# Reading the interface of a minibinder for an archaeal regulator

A tyrosine, its ring able both to pack and to hydrogen-bond, stands at the start of a long, largely hydrophobic helix in our target, an archaeal winged helix-turn-helix transcriptional regulator. The binder is a 93-residue helical miniprotein. Every structure and binding change described here is a computational prediction, not an observation.

Target sequence: MKVEDFETAFERILGMRESSLKVLVYILVRGGRVTPKEIVDETGLSQNSVWKAVRRLEAAGVIRSVERGSYEANYGFILALLLLKLQRIAKVVGEGGVGQE

Starting binder: KEEQLEKLKKKVKNIKNPEDIEEAFDALLLFILELEEAVDEGDEPKKELKDFIKELKKLMVKLGKFFIKSDGVSNKRNRNIIAKVLKEAEKNQ

The predicted pose of the binder on its target:
Amino acid sequence: MKVEDFETAFERILGMRESSLKVLVYILVRGGRVTPKEIVDETGLSQNSVWKAVRRLEAAGVIRSVERGSYEANYGFILALLLLKLQRIAKVVGEGGVGQE
Amino acid sequence: KEEQLEKLKKKVKNIKNPEDIEEAFDALLLFILELEEAVDEGDEPKKELKDFIKELKKLMVKLGKFFIKSDGVSNKRNRNIIAKVLKEAEKNQ
Repeated sequence: MKVEDFETAFERILGMRESSLKVLVYILVRGGRVTPKEIVDETGLSQNSVWKAVRRLEAAGVIRSVERGSYEANYGFILALLLLKLQRIAKVVGEGGVGQE
Repeated sequence: KEEQLEKLKKKVKNIKNPEDIEEAFDALLLFILELEEAVDEGDEPKKELKDFIKELKKLMVKLGKFFIKSDGVSNKRNRNIIAKVLKEAEKNQ
């Protein structure tokens, strides 16, 4: 996979719909293995929104199926995406230069 | 925020179990989002932003090396990309 593919996935995370971000944050804060049913019960999001979010997050690689119906965060992959985002921000800050402050 | 950053530094240094790792990730995610907002708004001095970025990068590299050696990354292709990203992050300092 190319670095550009990671950048695309990261932008999808930041630009994804509110439900997907809420679901991802829940999984990260909760930790461990979770089910879509638990996410519905704990977040109050609709069942349809949660299932759509889970499918999108899994397709992006930021969560993974552990067993049937159970998911966990792919922390290593998410960390790589965040590090790429951080490097992009660092470039913007550095390229913003003396003259743009 | 500096208090929260010091908590994260201690947490990464003393990772002992999966819950420590997950808490570190949550904090990193929030810091990255806050950093992006600060850069977009332009309110923070450039030096403070650069210093914050350097600290986050160091923490993320340490945590990423941990995950490469563990089973936190199951996809072989993703493991290779992560290793490349970490190596690149170390070079930029």

Each variant adds mutations to the incumbent, the best design so far, and is compared with it. Mutated residues belong to the binder, and the residues they contact belong to the target.

## Around the target's Tyr75 and Leu79

Is binding tighter or looser after Glu22Lys + Gly64Ile + Asn78Thr? Glu22 hydrogen-bonds to target Tyr75, Gly64 grazes Leu79, and Asn78 rests on Phe77.

Result: Tighter, the model predicts, and this becomes the incumbent. Lys22 bonds to the backbone of target Leu28, Thr78 stays on Phe77, and Ile64 packs against Leu79, Ala80 and Leu83. Filling the space beside a glycine plausibly helps, though the mutations share the credit.

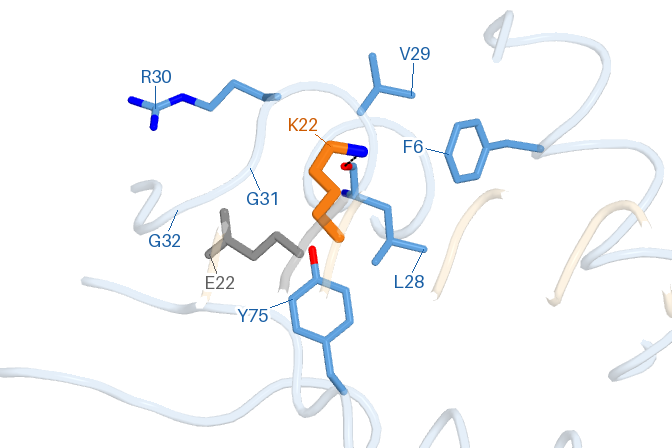
Glu22Lys near target Leu28 and Tyr75, with the old side chain gray, the new one orange and target residues blue. Here and below, any dashes link polar atoms that lie close in one sampled model; the text counts only contacts that most of the models share.

Is Lys50Asn + Lys57Phe + Arg77Met + Glu88Leu worth pursuing? The lysines lie on target Val93 and Leu86, while Arg77 and Glu88 only brush Ala59 and Gln87.

Result: No, predicted binding is far worse. The model cannot place the binder reliably, so contacts offer no explanation.

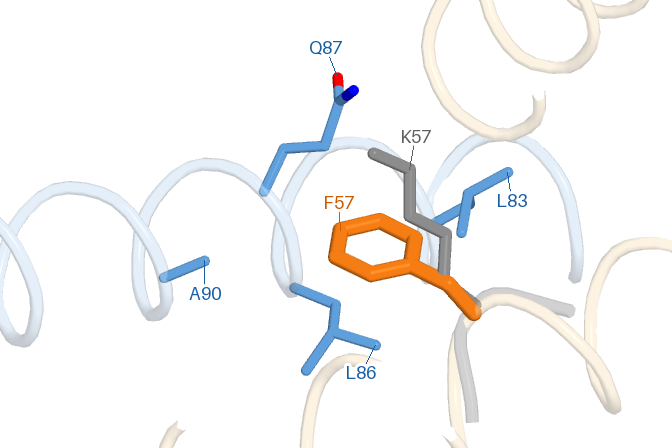
Lys57Phe beside target Leu83, Leu86, Gln87 and Ala90.

Is binding impaired by Phe25Asp + Leu33Tyr + Thr78Trp? Phe25 nestles among target Phe10, Leu28, Tyr75, Ile78, Leu79 and Leu82; Leu33 touches Ala9, and Thr78 touches Phe77.

Result: Yes, severely in the prediction, with no dependable arrangement of the complex. Burying a charge in that oily pocket is a likely cost, though the two larger rings may also crowd the interface.

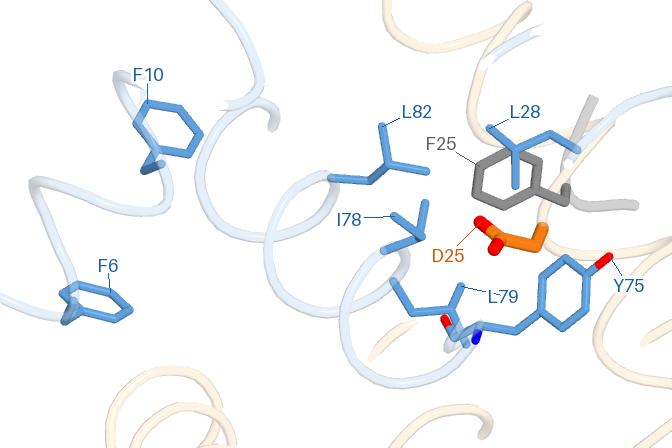
Phe25Asp among target Phe10, Leu28, Tyr75 and Leu79.

Would Phe25Leu + Leu28Glu + Glu36Tyr + Ile53Met give a firmer hold? Phe25 fills that pocket, binder Leu28 skims target Leu79, Glu36 forms salt bridges with Arg12 and Lys85, and Ile53 packs on Leu86, Ala90 and Val93.

Result: No, the predicted hold is much weaker and the placement uncertain. Leucine may underfill the pocket, and tyrosine cannot form salt bridges.

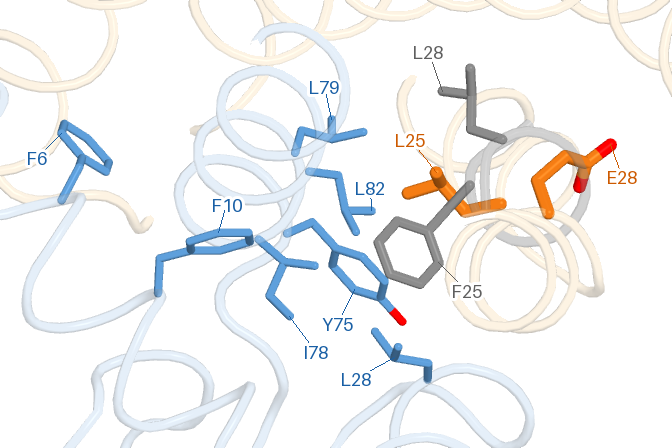
Phe25Leu + Leu28Glu near target Phe10, Tyr75, Leu79 and Leu82.

## Along the target's long helix

Does Lys46Arg + Phe67Tyr + Val85Lys tighten or loosen binding? Lys46 touches target Gly97, Phe67 covers Tyr75, Gly76 and Leu79, and Val85 sits on Ala80 and Leu83.

Result: It loosens predicted binding. Arg46 keeps its contact and Tyr67 gains hydrogen bonds to target Arg64 and Asn74. Lys85, however, brings a charge against Ala80 and Leu84, which may outweigh those bonds.

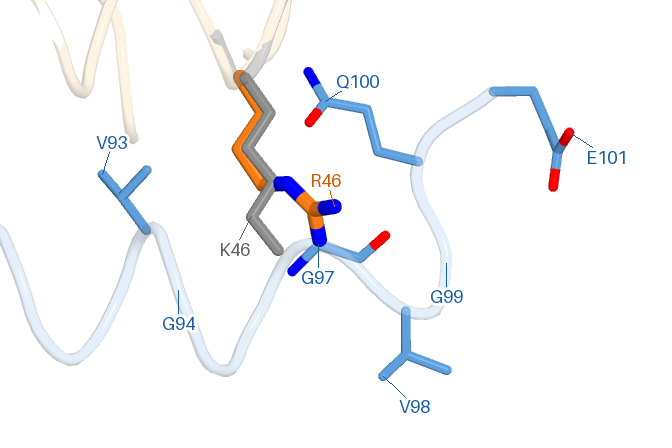
Lys46Arg near target Val93, Gly97 and Glu101.

Does Pro45His + Leu56Phe + Ile81Leu deserve a follow-up? Pro45 has no lasting target contact, Leu56 meets Leu86, and Ile81 meets Phe77.

Result: No, computed binding is far worse, and no trustworthy pose emerges. The cause is unclear, although a ring at 56 could crowd its neighbors.

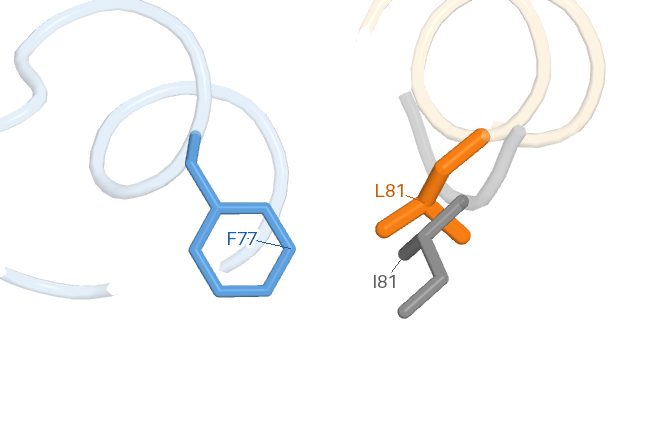
Ile81Leu next to target Phe77.

Does binding suffer with Leu30Gln + Lys57Ser? Leu30 grazes target Met1, and Lys57 lies across Leu86.

Result: Not at all; it is predicted to improve, giving a new incumbent. Gln30 has no steady partner and Ser57 only skims target Leu83 and Leu86, while binder Ile32 and Leu63 gain packing on Leu82 and Leu79. Removing a long, charged side chain may let the helices settle differently.

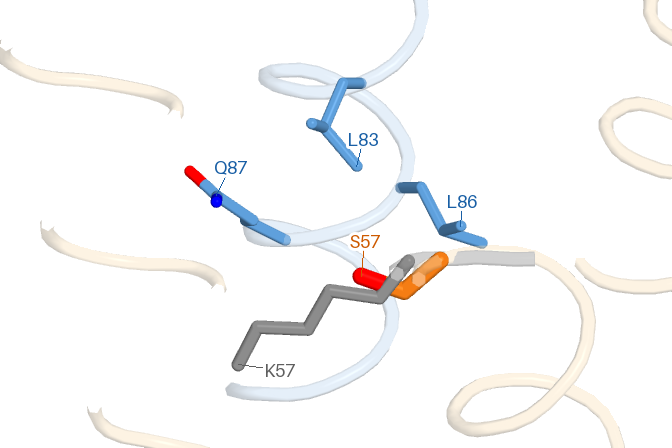
Lys57Ser beside target Leu83, Leu86 and Gln87.

Would the binder grip more firmly with Ile32Gln + Phe67Tyr + Ile82Met? Ile32 touches target Ile13 and Leu82, Phe67 touches Tyr75 and Leu79, and Ile82 touches Phe77.

Result: Yes, says the model, and all three carry forward. Gln32 keeps its packing, reaches target Leu86 and hydrogen-bonds to the Leu82 backbone. Tyr67 bonds to Asn74, and Met82 spans Gly76 and Phe77. Pairing packing with hydrogen bonds may help, but Tyr67 also appeared in a weaker variant, so it guarantees nothing.

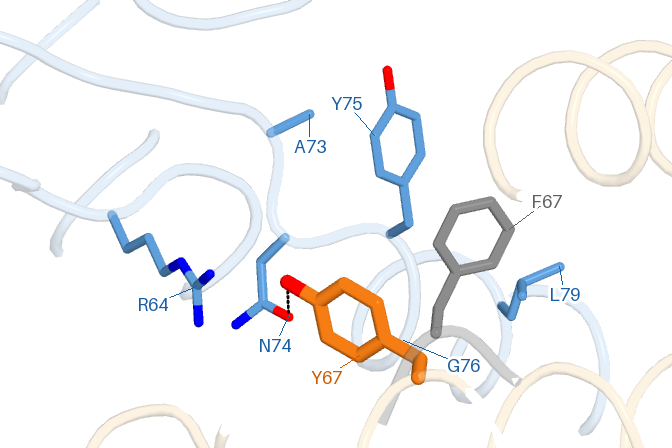
Phe67Tyr near target Arg64, Asn74, Tyr75 and Gly76.

Is binding tighter or looser with Val73Arg + Ile81Val + Val85Ala? Val73 brushes target Arg64, Ile81 rests on Phe77, and Val85 on Ala80, Leu83 and Leu84.

Result: Neither, really, in the prediction, so the incumbent stays. The smaller residues keep their partners. Arg73 forms a salt bridge with target Glu72 but approaches Arg33 and Arg64, so attraction and repulsion may cancel.

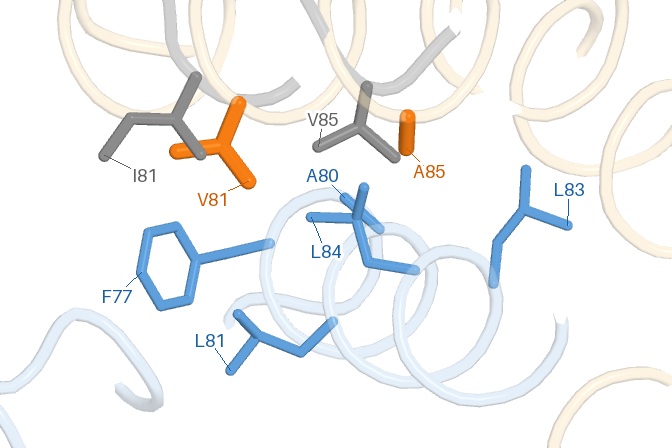
Val85Ala + Ile81Val against target Phe77, Ala80, Leu83 and Leu84.

## The central pocket and its flanks

Is Phe25Tyr + Glu36His + Leu56Phe worth taking further? Phe25 occupies its pocket, Glu36 pairs with target Lys85 and touches Arg12, Ile13 and Ile89, and Leu56 grazes Leu86.

Result: No, predicted binding falls sharply and the pose is unresolved. A buried hydroxyl, a lost salt bridge or extra bulk could each be responsible.

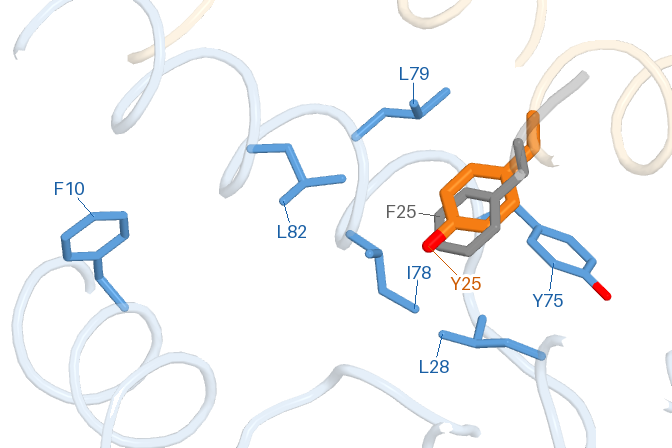
Phe25Tyr among target Phe10, Leu28, Ile78 and Leu79.

Is binding harmed by Glu44Gln + Lys46Gln + Ile64Leu? Glu44 has no steady partner, Lys46 lies on target Val93, and Ile64 on Leu79 and Ala80.

Result: No, predicted binding is preserved, and the incumbent remains. Gln44 brushes target Val98, Gln46 bonds to the Val93 backbone, and Leu64 covers Gly76 and Ala80. These look like roughly even exchanges.

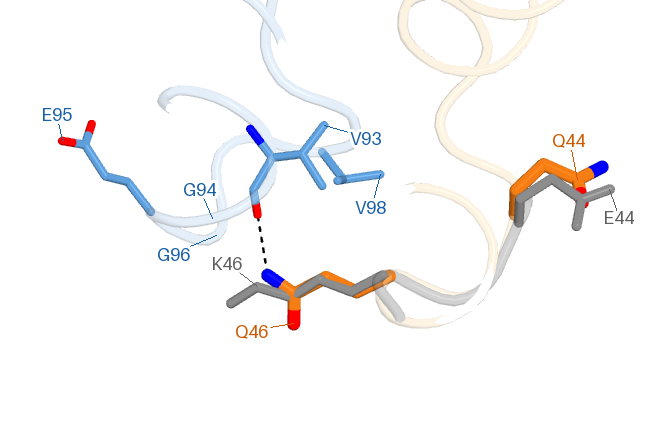
Lys46Gln + Glu44Gln near target Val93, Gly96 and Val98.

Would Asp26Phe + Val61Ile + Val73Arg + Ser74Ala strengthen the hold? Asp26 touches target Phe6, the valines skim Leu83 and Arg64, and Ser74 hydrogen-bonds to Asn74.

Result: Yes, the modelled hold is firmer, and this is the new incumbent. Phe26 packs on target Phe6, Leu28 and Val29. Ile61 and Ala74 make only glancing contact, and Arg73 meets the same mixed charges as before. Replacing a carboxylate with a ring on a hydrophobic patch is the likeliest contribution, though it is not isolated.

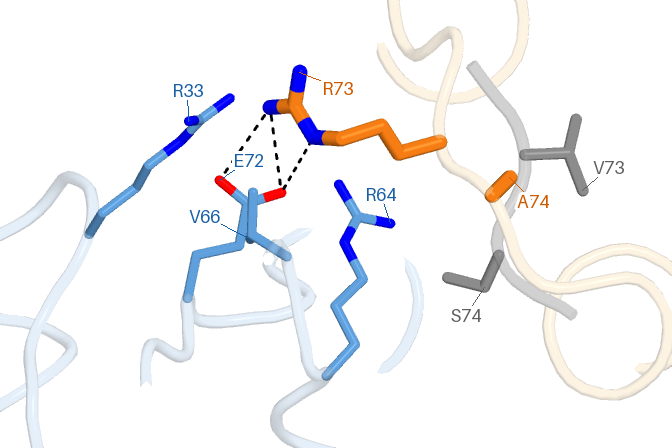
Val73Arg + Ser74Ala near target Arg33, Arg64 and Glu72, with the old binder laid onto the new pose.

Does binding tighten or loosen after Ile21Met + Ile64Phe + Arg73Gln + Ala89Gly? Ile21 touches target Tyr75; Ile64 covers Leu79, Ala80 and Leu83; Arg73 pairs with Glu72; and Ala89 meets Leu83 and Gln87.

Result: It loosens, by the model's estimate. Met21 and Gln73 lose their partners, Gly89 barely reaches target Gln87, and Phe64 shifts to Gly76 and Leu79. The ring may fit less well than isoleucine or leucine, and glycine tends to destabilize helices.

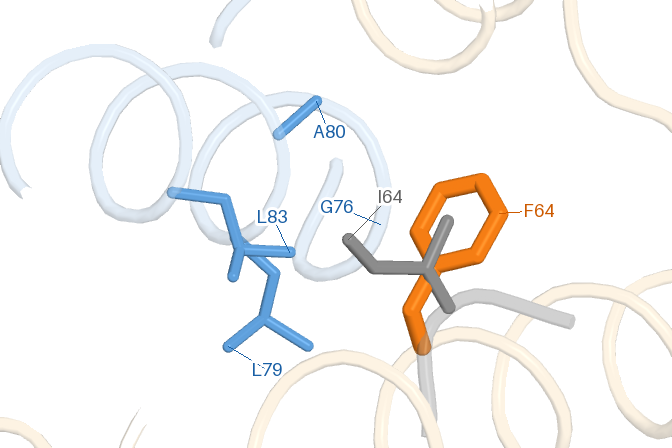
Ile64Phe beside target Gly76, Leu79, Ala80 and Leu83.

## The target's tail and first helix

Is Gln30Leu + Lys46Phe + Tyr67Ser + Ala89Asn worth keeping? Gln30 touches target Met1, and Lys46 touches Val93 and Gly97. Tyr67 bonds to Arg64 and Asn74 while covering Tyr75 and Gly76, and Ala89 meets Leu83 and Gln87.

Result: No, it is predicted to bind worse. Leu30 adds target Phe6 and Phe46 adds Gly96, but Ser67 and Asn89 scarcely reach the target. Losing the tyrosine's packing and hydrogen bonds probably matters most.

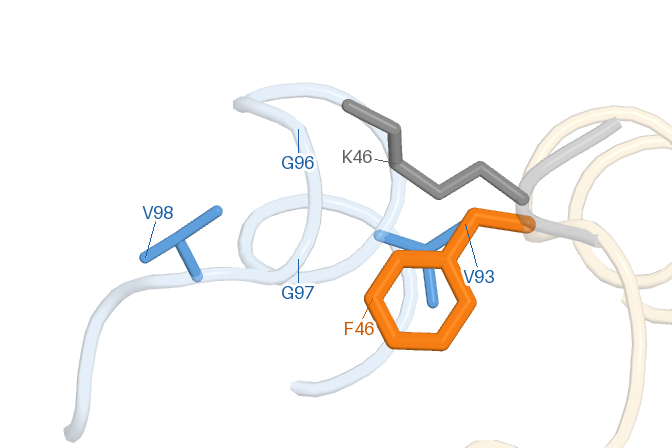
Lys46Phe against target Val93, Gly96, Gly97 and Val98.

Is binding impaired by Gln32Phe + Ile53Leu + Arg73Tyr + Ala89Asn? Gln32 bonds to the backbone of target Leu82 and touches Ile13 and Leu86, Ile53 rests on Ile89 and Ala90, Arg73 pairs with Glu72, and Ala89 meets Leu83 and Gln87.

Result: Yes, heavily, in the prediction. Phe32 spreads onto target Lys85 and Ile89, and Leu53 onto Leu86 and Val93, while Asn89 keeps Leu83. Yet the backbone bond is gone, and Tyr73 forfeits the salt bridge. Wider packing apparently does not repay those losses.

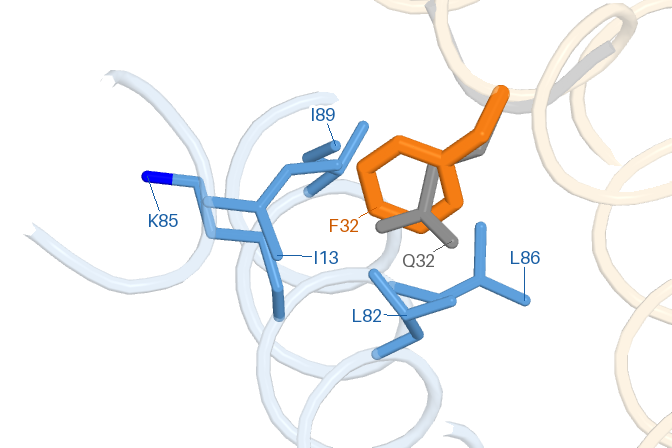
Gln32Phe among target Ile13, Leu82, Lys85, Leu86 and Ile89.

Would the binder hold more firmly with Leu29Val + Gln30Leu + Asp43Thr + Met60Ile? Leu29 touches target Phe6, Ala9, Phe10 and Leu82, and Gln30 touches Met1. Asp43 has no steady partner, and Met60 lies on Leu82, Leu83 and Leu86.

Result: Yes, the computed hold is firmer, and this variant takes over. Val29 keeps only target Phe10, Leu30 covers Asp5 and Phe6, Thr43 brushes Gln100, and Ile60 sits on Leu79 and Leu83. A smaller residue at 29 may help the target's first helix settle. Leu30 has now been removed in one improvement and restored in another, so its value is uncertain.

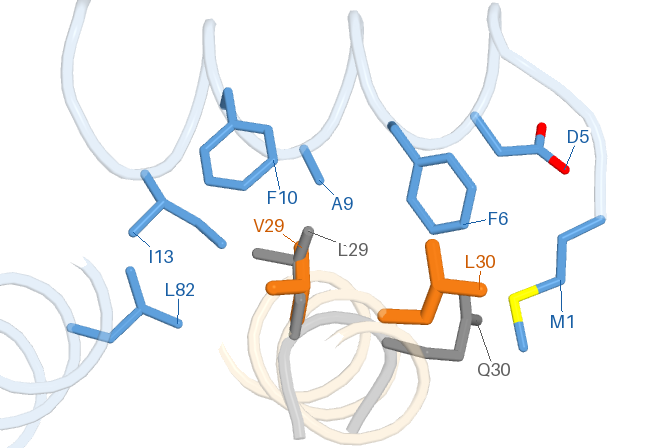
Leu29Val + Gln30Leu against target Asp5, Phe6, Ala9 and Phe10.

## The rim of the interface

Is binding tighter or looser after Glu2Lys + Pro45Thr + Thr78Ser? Glu2 has no lasting contact, Pro45 skims target Gln100, and Thr78 bonds to Asn74 and packs on Phe77.

Result: Looser, as modelled. Lys2 and Thr45 have no steady partners, and Ser78 keeps the bond but loses target Phe77. The missing methyl group may matter, as may the loop's lost proline.

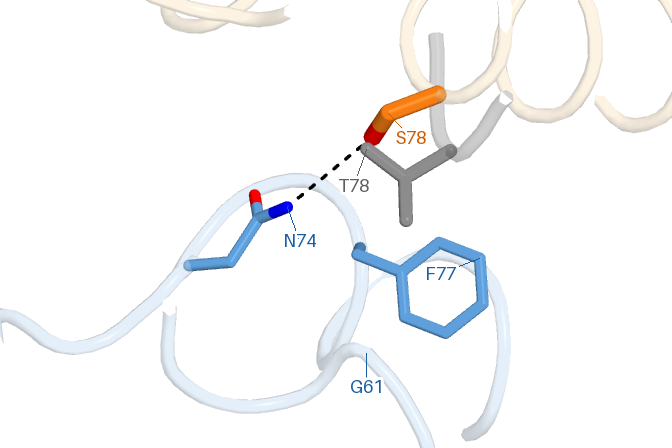
Thr78Ser near target Gly61, Asn74 and Phe77.

Is Glu37Asp + Gly42Asp + Leu86Val worth adopting? Glu37 grazes target Arg12, Gly42 the tail from Val98 to Gln100, and Leu86 grazes Leu83.

Result: Not for binding, which is predicted to stay about level. Asp37 gains a salt bridge with target Arg12, Asp42 leaves the tail, and Val86 still only skims Leu83. A salt bridge at the rim may add little when water competes for both charges.

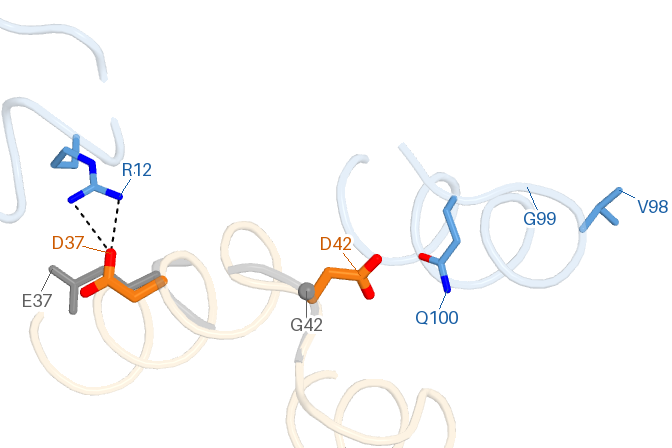
Glu37Asp + Gly42Asp near target Arg12, Val98, Gly99 and Gln100.

## What this target asks of a binder

The best design is the variant that adds Leu29Val + Gln30Leu + Asp43Thr + Met60Ile to the earlier improvements. It is predicted to bind far better than the start, with a confidently modelled interface.

Final binder: KEEQLEKLKKKVKNIKNPEDIKEAFFALVLFQLELEEAVDEGTEPKKELKDFIKELSKLIIKLIKFYIKSDGRANKRTRNIMAKVLKEAEKNQ

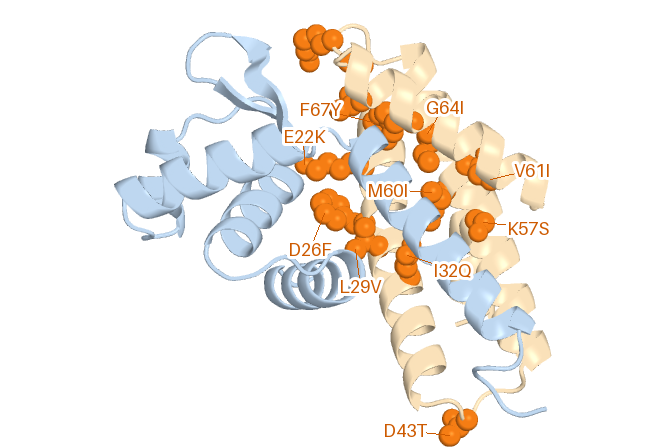
The final complex, with the target pale blue, the binder pale orange and side chains that differ from the start as orange spheres.

The predictions favor a hydrophobic center, though mutations always came in groups and individual roles are inferred. Binder Phe25 fills the pocket lined by target Phe10, Leu28, Tyr75, Ile78 and Leu79, with Phe26 beside it on Phe6 and Val29. Aliphatic side chains at binder positions 53, 56, 60, 64 and 85 follow the target's long helix from Leu79 to Val93.

Around that center, the model favors residues that both pack and make polar contacts: binder Gln32 at the target's Leu82 backbone, Glu36 at Lys85 and Thr78 at Asn74 and Phe77. It also favors keeping a ring at 67 over target Tyr75 and Gly76.

The predictions argue against replacing binder Phe25, Glu36 or Ala89, adding a ring at 32, 56 or 64, or putting a charge at 85. Extra contacts alone are a poor guide, since a variant can touch more of the target and still be predicted to bind worse.